# Fitting an antibody to an ArsR-type helix-turn-helix protein

This site on an HTH ArsR-type domain-containing protein from Streptomycetaceae mixes nonpolar patches with glutamates and arginines. A binder has to cover the patches without burying those charges unpaired. All structures and outcomes here are computed predictions, and none has been measured experimentally.

Target sequence: MIEEQPSEPVCSPDSCRPVMTPEKALDLAGMFKALADPVRLRIASIVACCPAGEICMGDIAAEFNVSGPTVSHHLRKLREAGLLVSERRATEVYYRLTPERLGAAFGELTLLGIAKGDGRS

Starting antibody Fv: VH: QVQLQQSGPRLVRPSQTLSLTCAISGDSITNLAVSWSWIRQSPSRGLEWLGRTLYVFRWFNDYAVSVKSRITVNPDTSRNQFTLQLNSVTPEDTALYYCARVSPLLTASYSAYFDYWGQGTLVTVSS VL: QSALTQPASVSGSPGQSITISCTGTSSDVRDLDTVNWYQQHPDKAPKVLLYEVSKRASGVSSRFSGSKSGNTASLTISGLQAEDQADYHCSSQGSFNTFVFGGGTKLTVL

Here is the predicted structure of the unmutated complex.
């Protein structure tokens, strides 16, 4: 809940976490906006479950039974949000997750939940 | 205050396994916001990142191509530490070894930097 | 894996400004702000000076500044002081969740 101007303190130093900076909020929102799509969630899960830890675009497209341009569009969205890294190898492009970015994002959400849920920690 | 304390032998014979430990205080090895790396330094090669481990509901590892066939980085949650194992060492593995915490940035660059370092362990590989 | 190229040494007199370069590929330097700079005094671990090309870490003097142009990032130290004598390392992110360092630059304060 966002209030334009609180009439009295909503929290104290002992019960609140620092307010998220605008820069973190912008990056985090971009990351979740990229994941807010059924196809992109499924792509992320395929990349995460790949035993080699990486997968090429053609193999992703085969899992979806969809066109290459459709998969390429979604992969670009995920990469631009920093959720995937890519590497060209000859005629193929390979993709891996960026687990540290996802971990940092969950760390931020955990802090928000703790501050909102019980006022401790 | 986050502190990284290194331990392990300083002399290792060729063909043996180099094993170092990094103990963490002031943070948790399962901290979702960070990762944990090993880096070495020699006069001829400068700083060289070797590998990392991190916890995001499961353990992930990444290793430098130059050592990928010989390296393992293992977390130990019960002792809040992580280890470096480098197999089949040669004199070229003689270096000052550091452990370090990596703090990723939630910004448009998606970058990360090494914000806390251990004290360093000089490991000599010789017969 | 890409390598970052730094000059082996740089020197300057107290009060002068000096610049240390770090050259890599477009993915190492140009495309994203992933270059960081570390200062390392003798017998000590490196300490982060700058991150994201130009942002200063907590407690770092404004005499340290960073920039980039094309595939080259630069660390500039203005008002050179004796305690600035150290090794300086650039780093960036390599392919597939890896990290790369430059060869390091020894700064001598004359």
């Amino acid at each position: 809940m966002i209030e334009e101007q609180p009439s009295e303190p909503v929290c104290s130093p002992d019960s609140c976490r620092p307010v998220m900076t605008p820069e973190k909020a912008l990056d985090l929102a971009g990351m979740f906006k990229a994941l807010a799509d059924p196809v992109r969630l499924r792509i992320a899960s395929i990349v995460a479950c790949c035993p080699a830890g990486e997968i090429c675009m053609g193999d992703i497209a085969a899992e979806f039974n969809v066109s290459g341009p459709t998969v390429s569009h979604h992969l670009r969205k995920l990469r631009e949000a920093g959720l995937l890294v890519s590497e060209r190898r000859a005629t193929e492009v390979y993709y891996r997750l960026t687990p540290e970015r996802l971990g940092a994002a969950f760390g931020e959400l955990t802090l928000l939940g703790i501050a909102k849920g019980d006022g401790r920690s | 205050q986050v502190q990284l304390q290194q331990s392990g032998p300083r002399l290792v014979r060729p063909s043996q396994t180099l094993s170092l430990t990094c103990a963490i205080s002031g943070d948790s090895i399962t901290n979702l916001a960070v990762s944990w790396s090993w880096i070495r330094q020699s006069p001829s090669r400068g700083l060289e990142w070797l590998g990392r481990t991190l916890y995001v509901f499961r353990w992930f590892n990444d290793y430098a191509v130059s050592v990928k066939s010989r390296i393992t980085v293992n977390p130990d949650t019960s002792r809040n530490q992580f280890t470096l194992q480098l197999n089949s060492v040669t004199p070229e593995d003689t270096a000052l070894y550091y452990c370090a915490r990596v703090s990723p940035l939630l910004t448009a660059s998606y970058s990360a930097y090494f914000d806390y370092w251990g004290q360093g362990t000089l490991v000599t590989v010789s017969s | 894996q890409s390598a970052l190229t730094q000059p082996a040494s740089v020197s300057g007199s107290p009060g002068q400004s000096i610049t240390i370069s770090c050259t890599g590929t477009s993915s190492d330097v140009r495309d994203l702000d992933t270059v960081n700079w570390y200062q390392q005094h003798p017998d000590k671990a490196p300490k982060v000076l700058l991150y994201e090309v130009s942002k200063r870490a907590s407690g770092v003097s404004s005499r340290f500044s960073g920039s980039k142009s094309g595939n080259t990032a630069s660390l500039t130290i203005s008002g050179l002081q004796a305690e600035d004598q150290a090794d300086y390392h650039c780093s960036s992110q390599g392919s597939f969740n890896t990290f790369v360092f430059g060869g390091g630059t020894k700064l001598t304060v004359l």

H: and L: mark the antibody's heavy and light chains, each numbered sequentially. Residues without a prefix belong to the target.

## Step 1: Mutations to H:Tyr52, H:Arg60 and H:Val105

H:Arg52 forms a salt bridge with Glu100, H:Phe60 rests on Pro99, and H:Leu105 grazes Asp27 and Arg101. What happens with tyrosine, arginine and valine in their respective places?

Computed binding drops steeply, and the starting design stays. No reliable pose emerges, but losing a charge pair and putting a charge against proline are plausible causes.

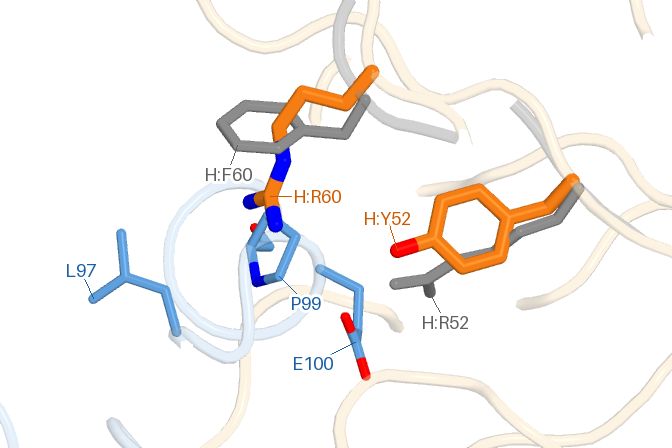
Arginine in place of H:Phe60 and tyrosine in place of H:Arg52, overlaid on the earlier pose, with old side chains gray, new ones orange, and target Leu97, Pro99 and Glu100 blue. Throughout, dashed lines are the polar contacts of just the one model drawn; the text counts only contacts that most of the models share.

## Step 2: Mutations to H:Trp60 and L:Pro93

What about tryptophan in place of H:Phe60, which touches Pro99, with proline in place of L:Gln93, which has no steady contact?

The pair ranks higher and is carried forward. Tryptophan keeps Pro99 and adds Ala48 and Leu97, while L:Pro93 stays off the target. The broader ring may help, though neither mutation is tested alone.

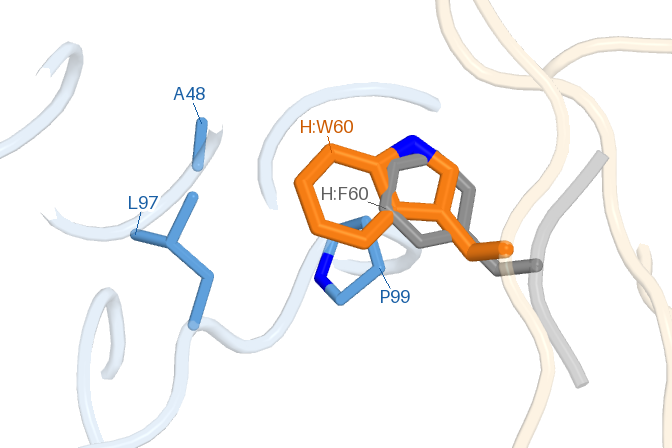
Tryptophan in place of H:Phe60, with Ala48, Leu97 and Pro99.

## Step 3: Mutations to H:Gln107, H:Ile110 and L:Glu96

H:Thr107 brushes Asp27 and Arg101, H:Tyr110 lies against Gly82 and Arg101, and L:Phe96 covers Glu54, Val85, Ser86, Glu87, Tyr94 and Arg96. How do glutamine, isoleucine and glutamate fare in their respective places?

This variant is expected to be a much weaker binder and is dropped. Its pose is uncertain. Losing two aromatic rings could cost packing, and Glu54 and Glu87 may repel the new glutamate.

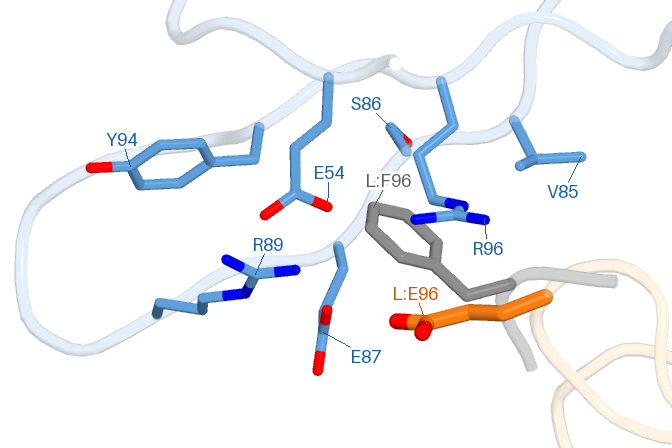
Glutamate in place of L:Phe96, with Glu54, Val85, Glu87 and Arg96.

## Step 4: Mutations to H:Ala60 and L:Tyr97

H:Trp60 touches Ala48, Leu97 and Pro99, and L:Asn97 hydrogen-bonds to the Leu97 backbone. What follows from alanine in place of the first and tyrosine in place of the second?

The design ranks far lower, so neither is kept. It cannot be placed with confidence. Alanine probably leaves a gap, and tyrosine may be too bulky to preserve the bond.

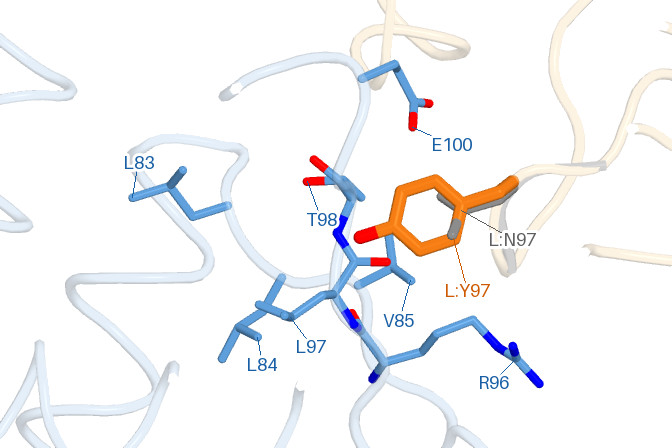
Tyrosine in place of L:Asn97, overlaid on the earlier pose, with Arg96, Leu97 and Thr98.

## Step 5: Mutation to H:Val104

H:Pro104 makes no steady target contact. Does valine in its place matter?

The mutation is predicted to be harmless but brings no clear gain, and proline stays. Valine reaches Glu100, where a nonpolar touch on a charged residue may be worth little.

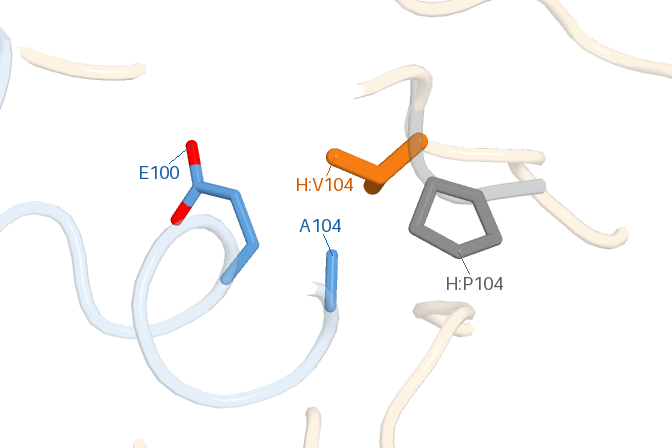
Valine in place of H:Pro104, with Glu100 and Ala104.

## Step 6: Mutations to H:Trp108, L:His96 and L:Met97

H:Ala108 skims Asp27, Ala81 and Arg101, L:Phe96 lies on the strands around Val85 and Tyr94, and L:Asn97 bonds to the Leu97 backbone. What do tryptophan, histidine and methionine do in their respective places?

Computed binding goes down, and all three are discarded. Without a dependable pose the cause is unclear, although methionine's side chain cannot donate asparagine's hydrogen bond.

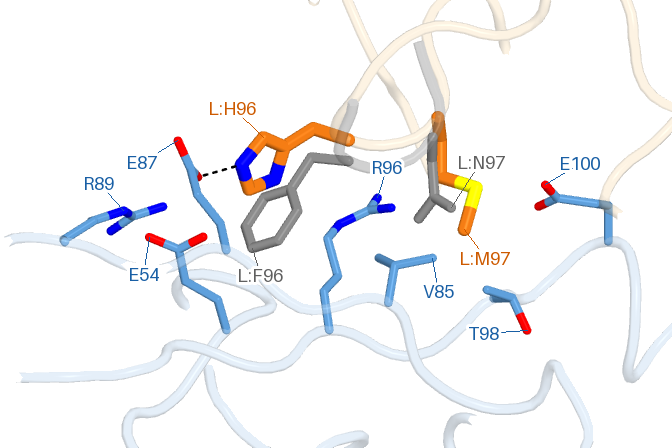
Histidine in place of L:Phe96 and methionine in place of L:Asn97, with Val85, Glu87 and Arg96.

## Step 7: Mutations to H:Phe60, L:Pro57 and L:Lys93

H:Trp60 spans Ala48, Leu97 and Pro99, whereas L:Ala57 and L:Pro93 lack steady contacts. What if phenylalanine, proline and lysine take their respective places?

The ranking hardly moves, and the best design so far stands. Phenylalanine touches only Pro99, which suggests that tryptophan's extra reach is dispensable in this combination.

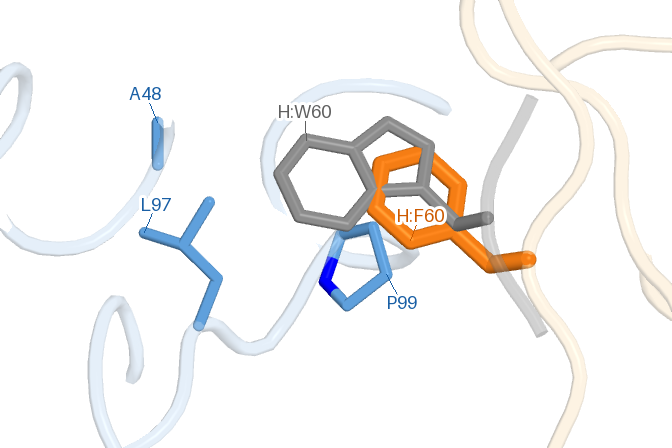
Phenylalanine in place of H:Trp60, with Ala48, Leu97 and Pro99.

## Step 8: Mutation to H:Ser57

H:Phe57 leans on Phe106. What is the effect of serine in its place?

It is predicted to be very harmful and is rejected. No trustworthy pose remains. Since this is the only mutation, the pairing of nonpolar rings is probably an anchor that small, polar serine cannot supply.

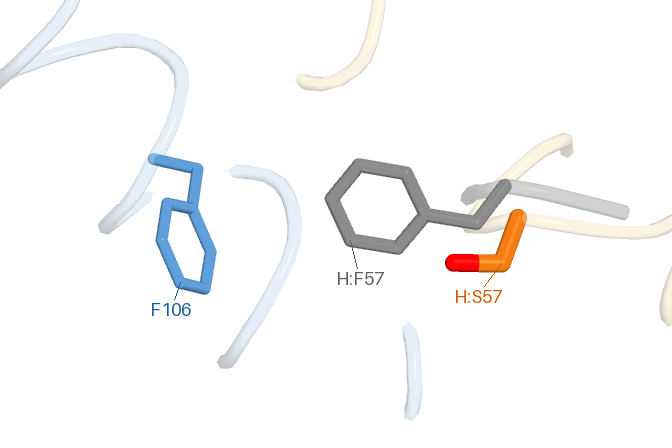
Serine in place of H:Phe57, overlaid on the earlier pose, with Phe106.

## Step 9: Mutation to L:Met96

L:Phe96 contacts Glu54, Val85, Ser86, Glu87, Tyr94 and Arg96. How does methionine do in its place?

Computed binding goes up, making this the best design so far. Methionine keeps those partners and adds Tyr95, while neighbouring L:Ser95 gains a hydrogen bond to Glu87. A flexible nonpolar chain may fit these strands better than a rigid ring.

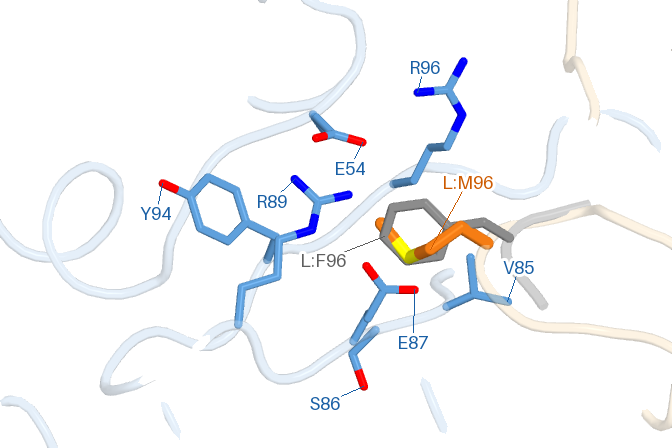
Methionine in place of L:Phe96, with Val85, Glu87, Tyr94 and Arg96.

## Step 10: Mutations to H:Glu61 and L:Phe96

H:Asn61 makes a backbone hydrogen bond to Arg96, and L:Met96 covers the strands. What comes of glutamate in place of the former and phenylalanine in place of the latter?

The variant ranks lower and is set aside. Glutamate only grazes Arg96, and L:Ser95 loses its bond to Glu87. Phenylalanine matches methionine's partners, including Tyr95, so the lost bonds or a subtler difference in fit may be responsible.

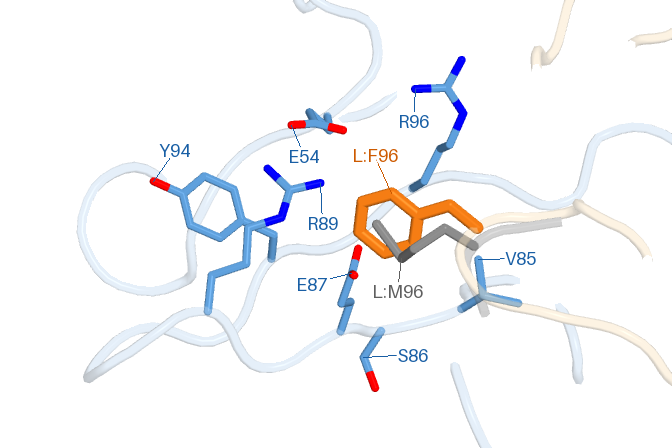
Phenylalanine in place of L:Met96, with Val85, Glu87, Tyr94 and Arg96.

## Step 11: Mutations to H:Val104 and H:Thr108

What about valine in place of H:Pro104, still without a steady partner, plus threonine in place of H:Ala108, which brushes Asp27?

Computed binding stays about level, and neither is adopted. Valine meets Glu100 and Ala104, threonine skims Leu26 and Asp27, and H:Leu106 gains Ala105. Added contacts need not improve a prediction.

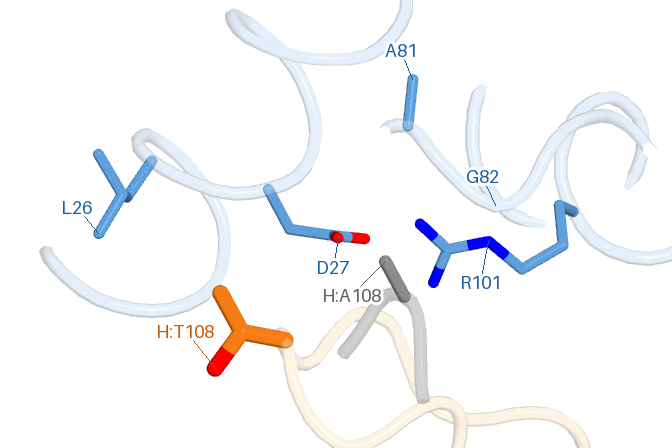
Threonine in place of H:Ala108, with Leu26, Asp27 and Arg101.

## Step 12: Mutations to H:Ser33 and H:Phe60

H:Ala33 lightly touches Gly103 and Ala104, and H:Trp60 covers Ala48, Leu97 and Pro99. How do serine and phenylalanine fare in their respective places?

They rank about the same, leaving the best design so far unchanged. Serine also grazes Gly107, phenylalanine keeps only Pro99, and H:Leu32 loses Phe106. Again, the smaller ring appears adequate.

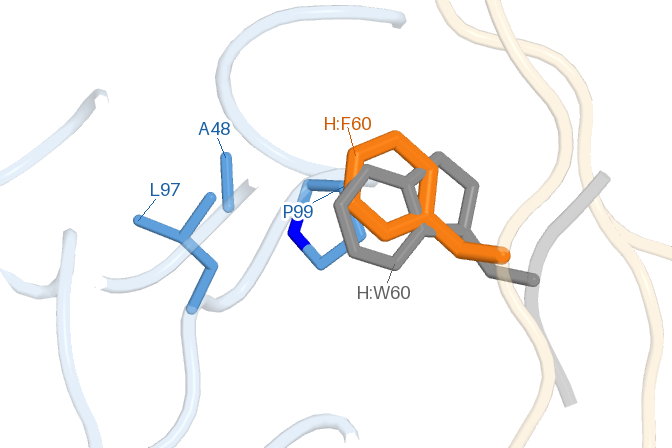
Phenylalanine in place of H:Trp60, with Ala48, Leu97 and Pro99.

## Step 13: Mutations to H:Gly33, H:Glu58 and H:Pro60

H:Ala33 skims Gly103 and Ala104, H:Arg58 hydrogen-bonds to the Ala48 backbone, and H:Trp60 covers the Pro99 patch. What if glycine, glutamate and proline take their respective places?

A much weaker binder is expected, and none is retained. The pose is unresolved, but glutamate cannot donate arginine's hydrogen bond, and proline removes an aromatic ring and may distort the backbone.

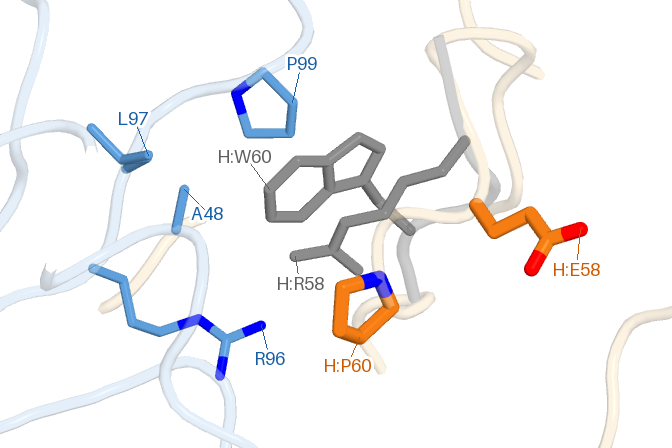
Proline in place of H:Trp60 and glutamate in place of H:Arg58, with Ala48, Arg96, Leu97 and Pro99.

## Step 14: Mutation to H:Met60

H:Trp60 sits against Ala48, Leu97 and Pro99. What does methionine do in its place?

Computed binding falls sharply, so tryptophan stays. Methionine touches only Pro99. H:Val56 loses Leu102 and L:Ser95 its bond to Glu87, although H:Thr107 gains a backbone hydrogen bond to Arg101. Phenylalanine also touches only Pro99 yet is tolerated, so a flat aromatic shape is probably what matters.

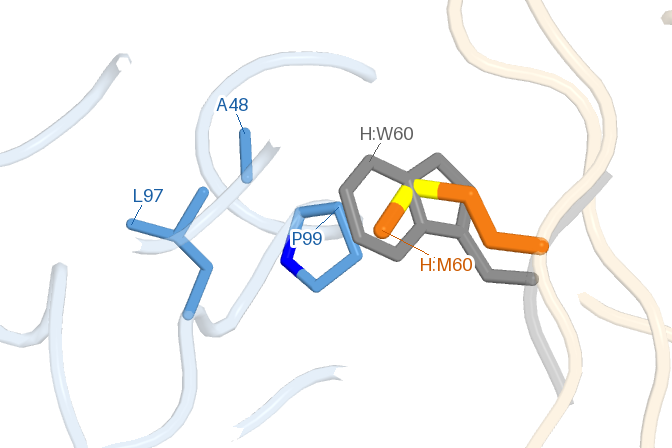
Methionine in place of H:Trp60, with Ala48, Leu97 and Pro99.

## Step 15: Mutations to H:Ser112, L:Ser34 and L:Ile95

H:Ala112 and L:Thr34 have no steady contacts, while L:Ser95 hydrogen-bonds to Glu87. What happens with serine in place of the first two and isoleucine in place of the third?

Together they are predicted to be helpful and are kept. Isoleucine trades the bond for packing against Glu87. H:Pro104 gains Ala104, and H:Thr107 gains Glu23 and a backbone hydrogen bond to Asp27, while H:Leu32 loses Phe106 and H:Val56 loses Leu102. The heavy chain's third binding loop may sit better, but no single mutation can be credited.

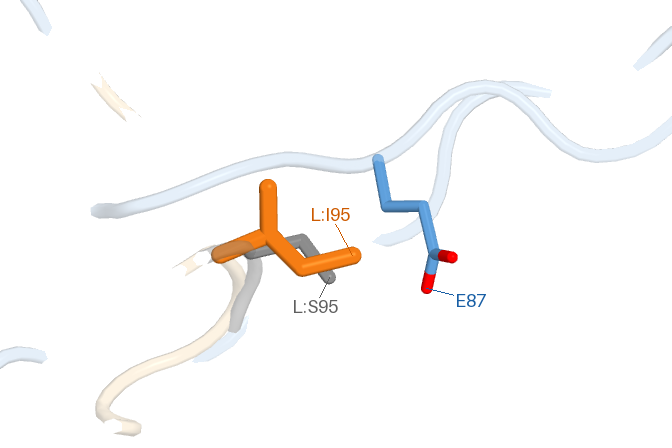
Isoleucine in place of L:Ser95, with Glu87.

## The resulting design

The overall best comes from step 15 and carries H:Trp60, H:Ser112, L:Ser34, L:Pro93, L:Ile95 and L:Met96. It ranks far higher than the start, with moderate confidence in its predicted interface.

Final sequence: VH: QVQLQQSGPRLVRPSQTLSLTCAISGDSITNLAVSWSWIRQSPSRGLEWLGRTLYVFRWWNDYAVSVKSRITVNPDTSRNQFTLQLNSVTPEDTALYYCARVSPLLTASYSSYFDYWGQGTLVTVSS VL: QSALTQPASVSGSPGQSITISCTGTSSDVRDLDSVNWYQQHPDKAPKVLLYEVSKRASGVSSRFSGSKSGNTASLTISGLQAEDQADYHCSSPGIMNTFVFGGGTKLTVL

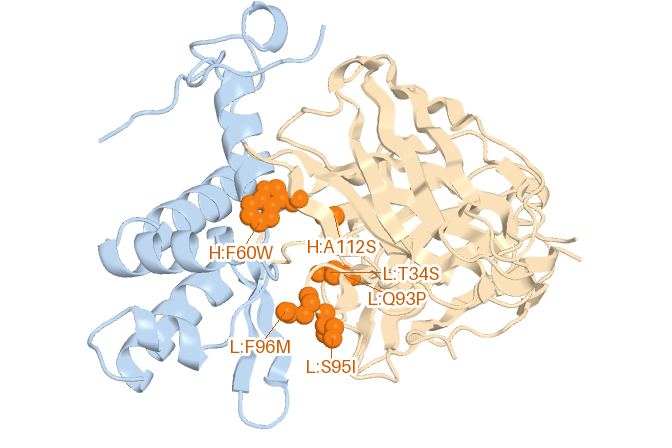
The whole final complex, with the target pale blue, the binder pale orange, and side chains that differ from the start as orange spheres.

## What this target wants

The predictions favor aromatic rings on the nonpolar patches: H:Phe57 against Phe106, and tryptophan or phenylalanine at H:60 against Pro99. On the strands around Val85 and Tyr94, they prefer flexible L:Met96 to phenylalanine. Single mutations show that all three positions matter, whereas L:Ile95 is supported only in combination.

The favored designs also keep H:Arg52 for Glu100, H:Asp62 for Arg96, H:Tyr110 for Gly82 and Arg101, and the side chains of H:Arg58 and L:Asn97 for hydrogen bonds to the target's backbone. Their individual contributions are untested.

The predictions argue against serine at H:57 and non-aromatic residues at H:60. Less certainly, they disfavor glutamate or histidine at L:96 and the removal of those hydrogen-bond donors.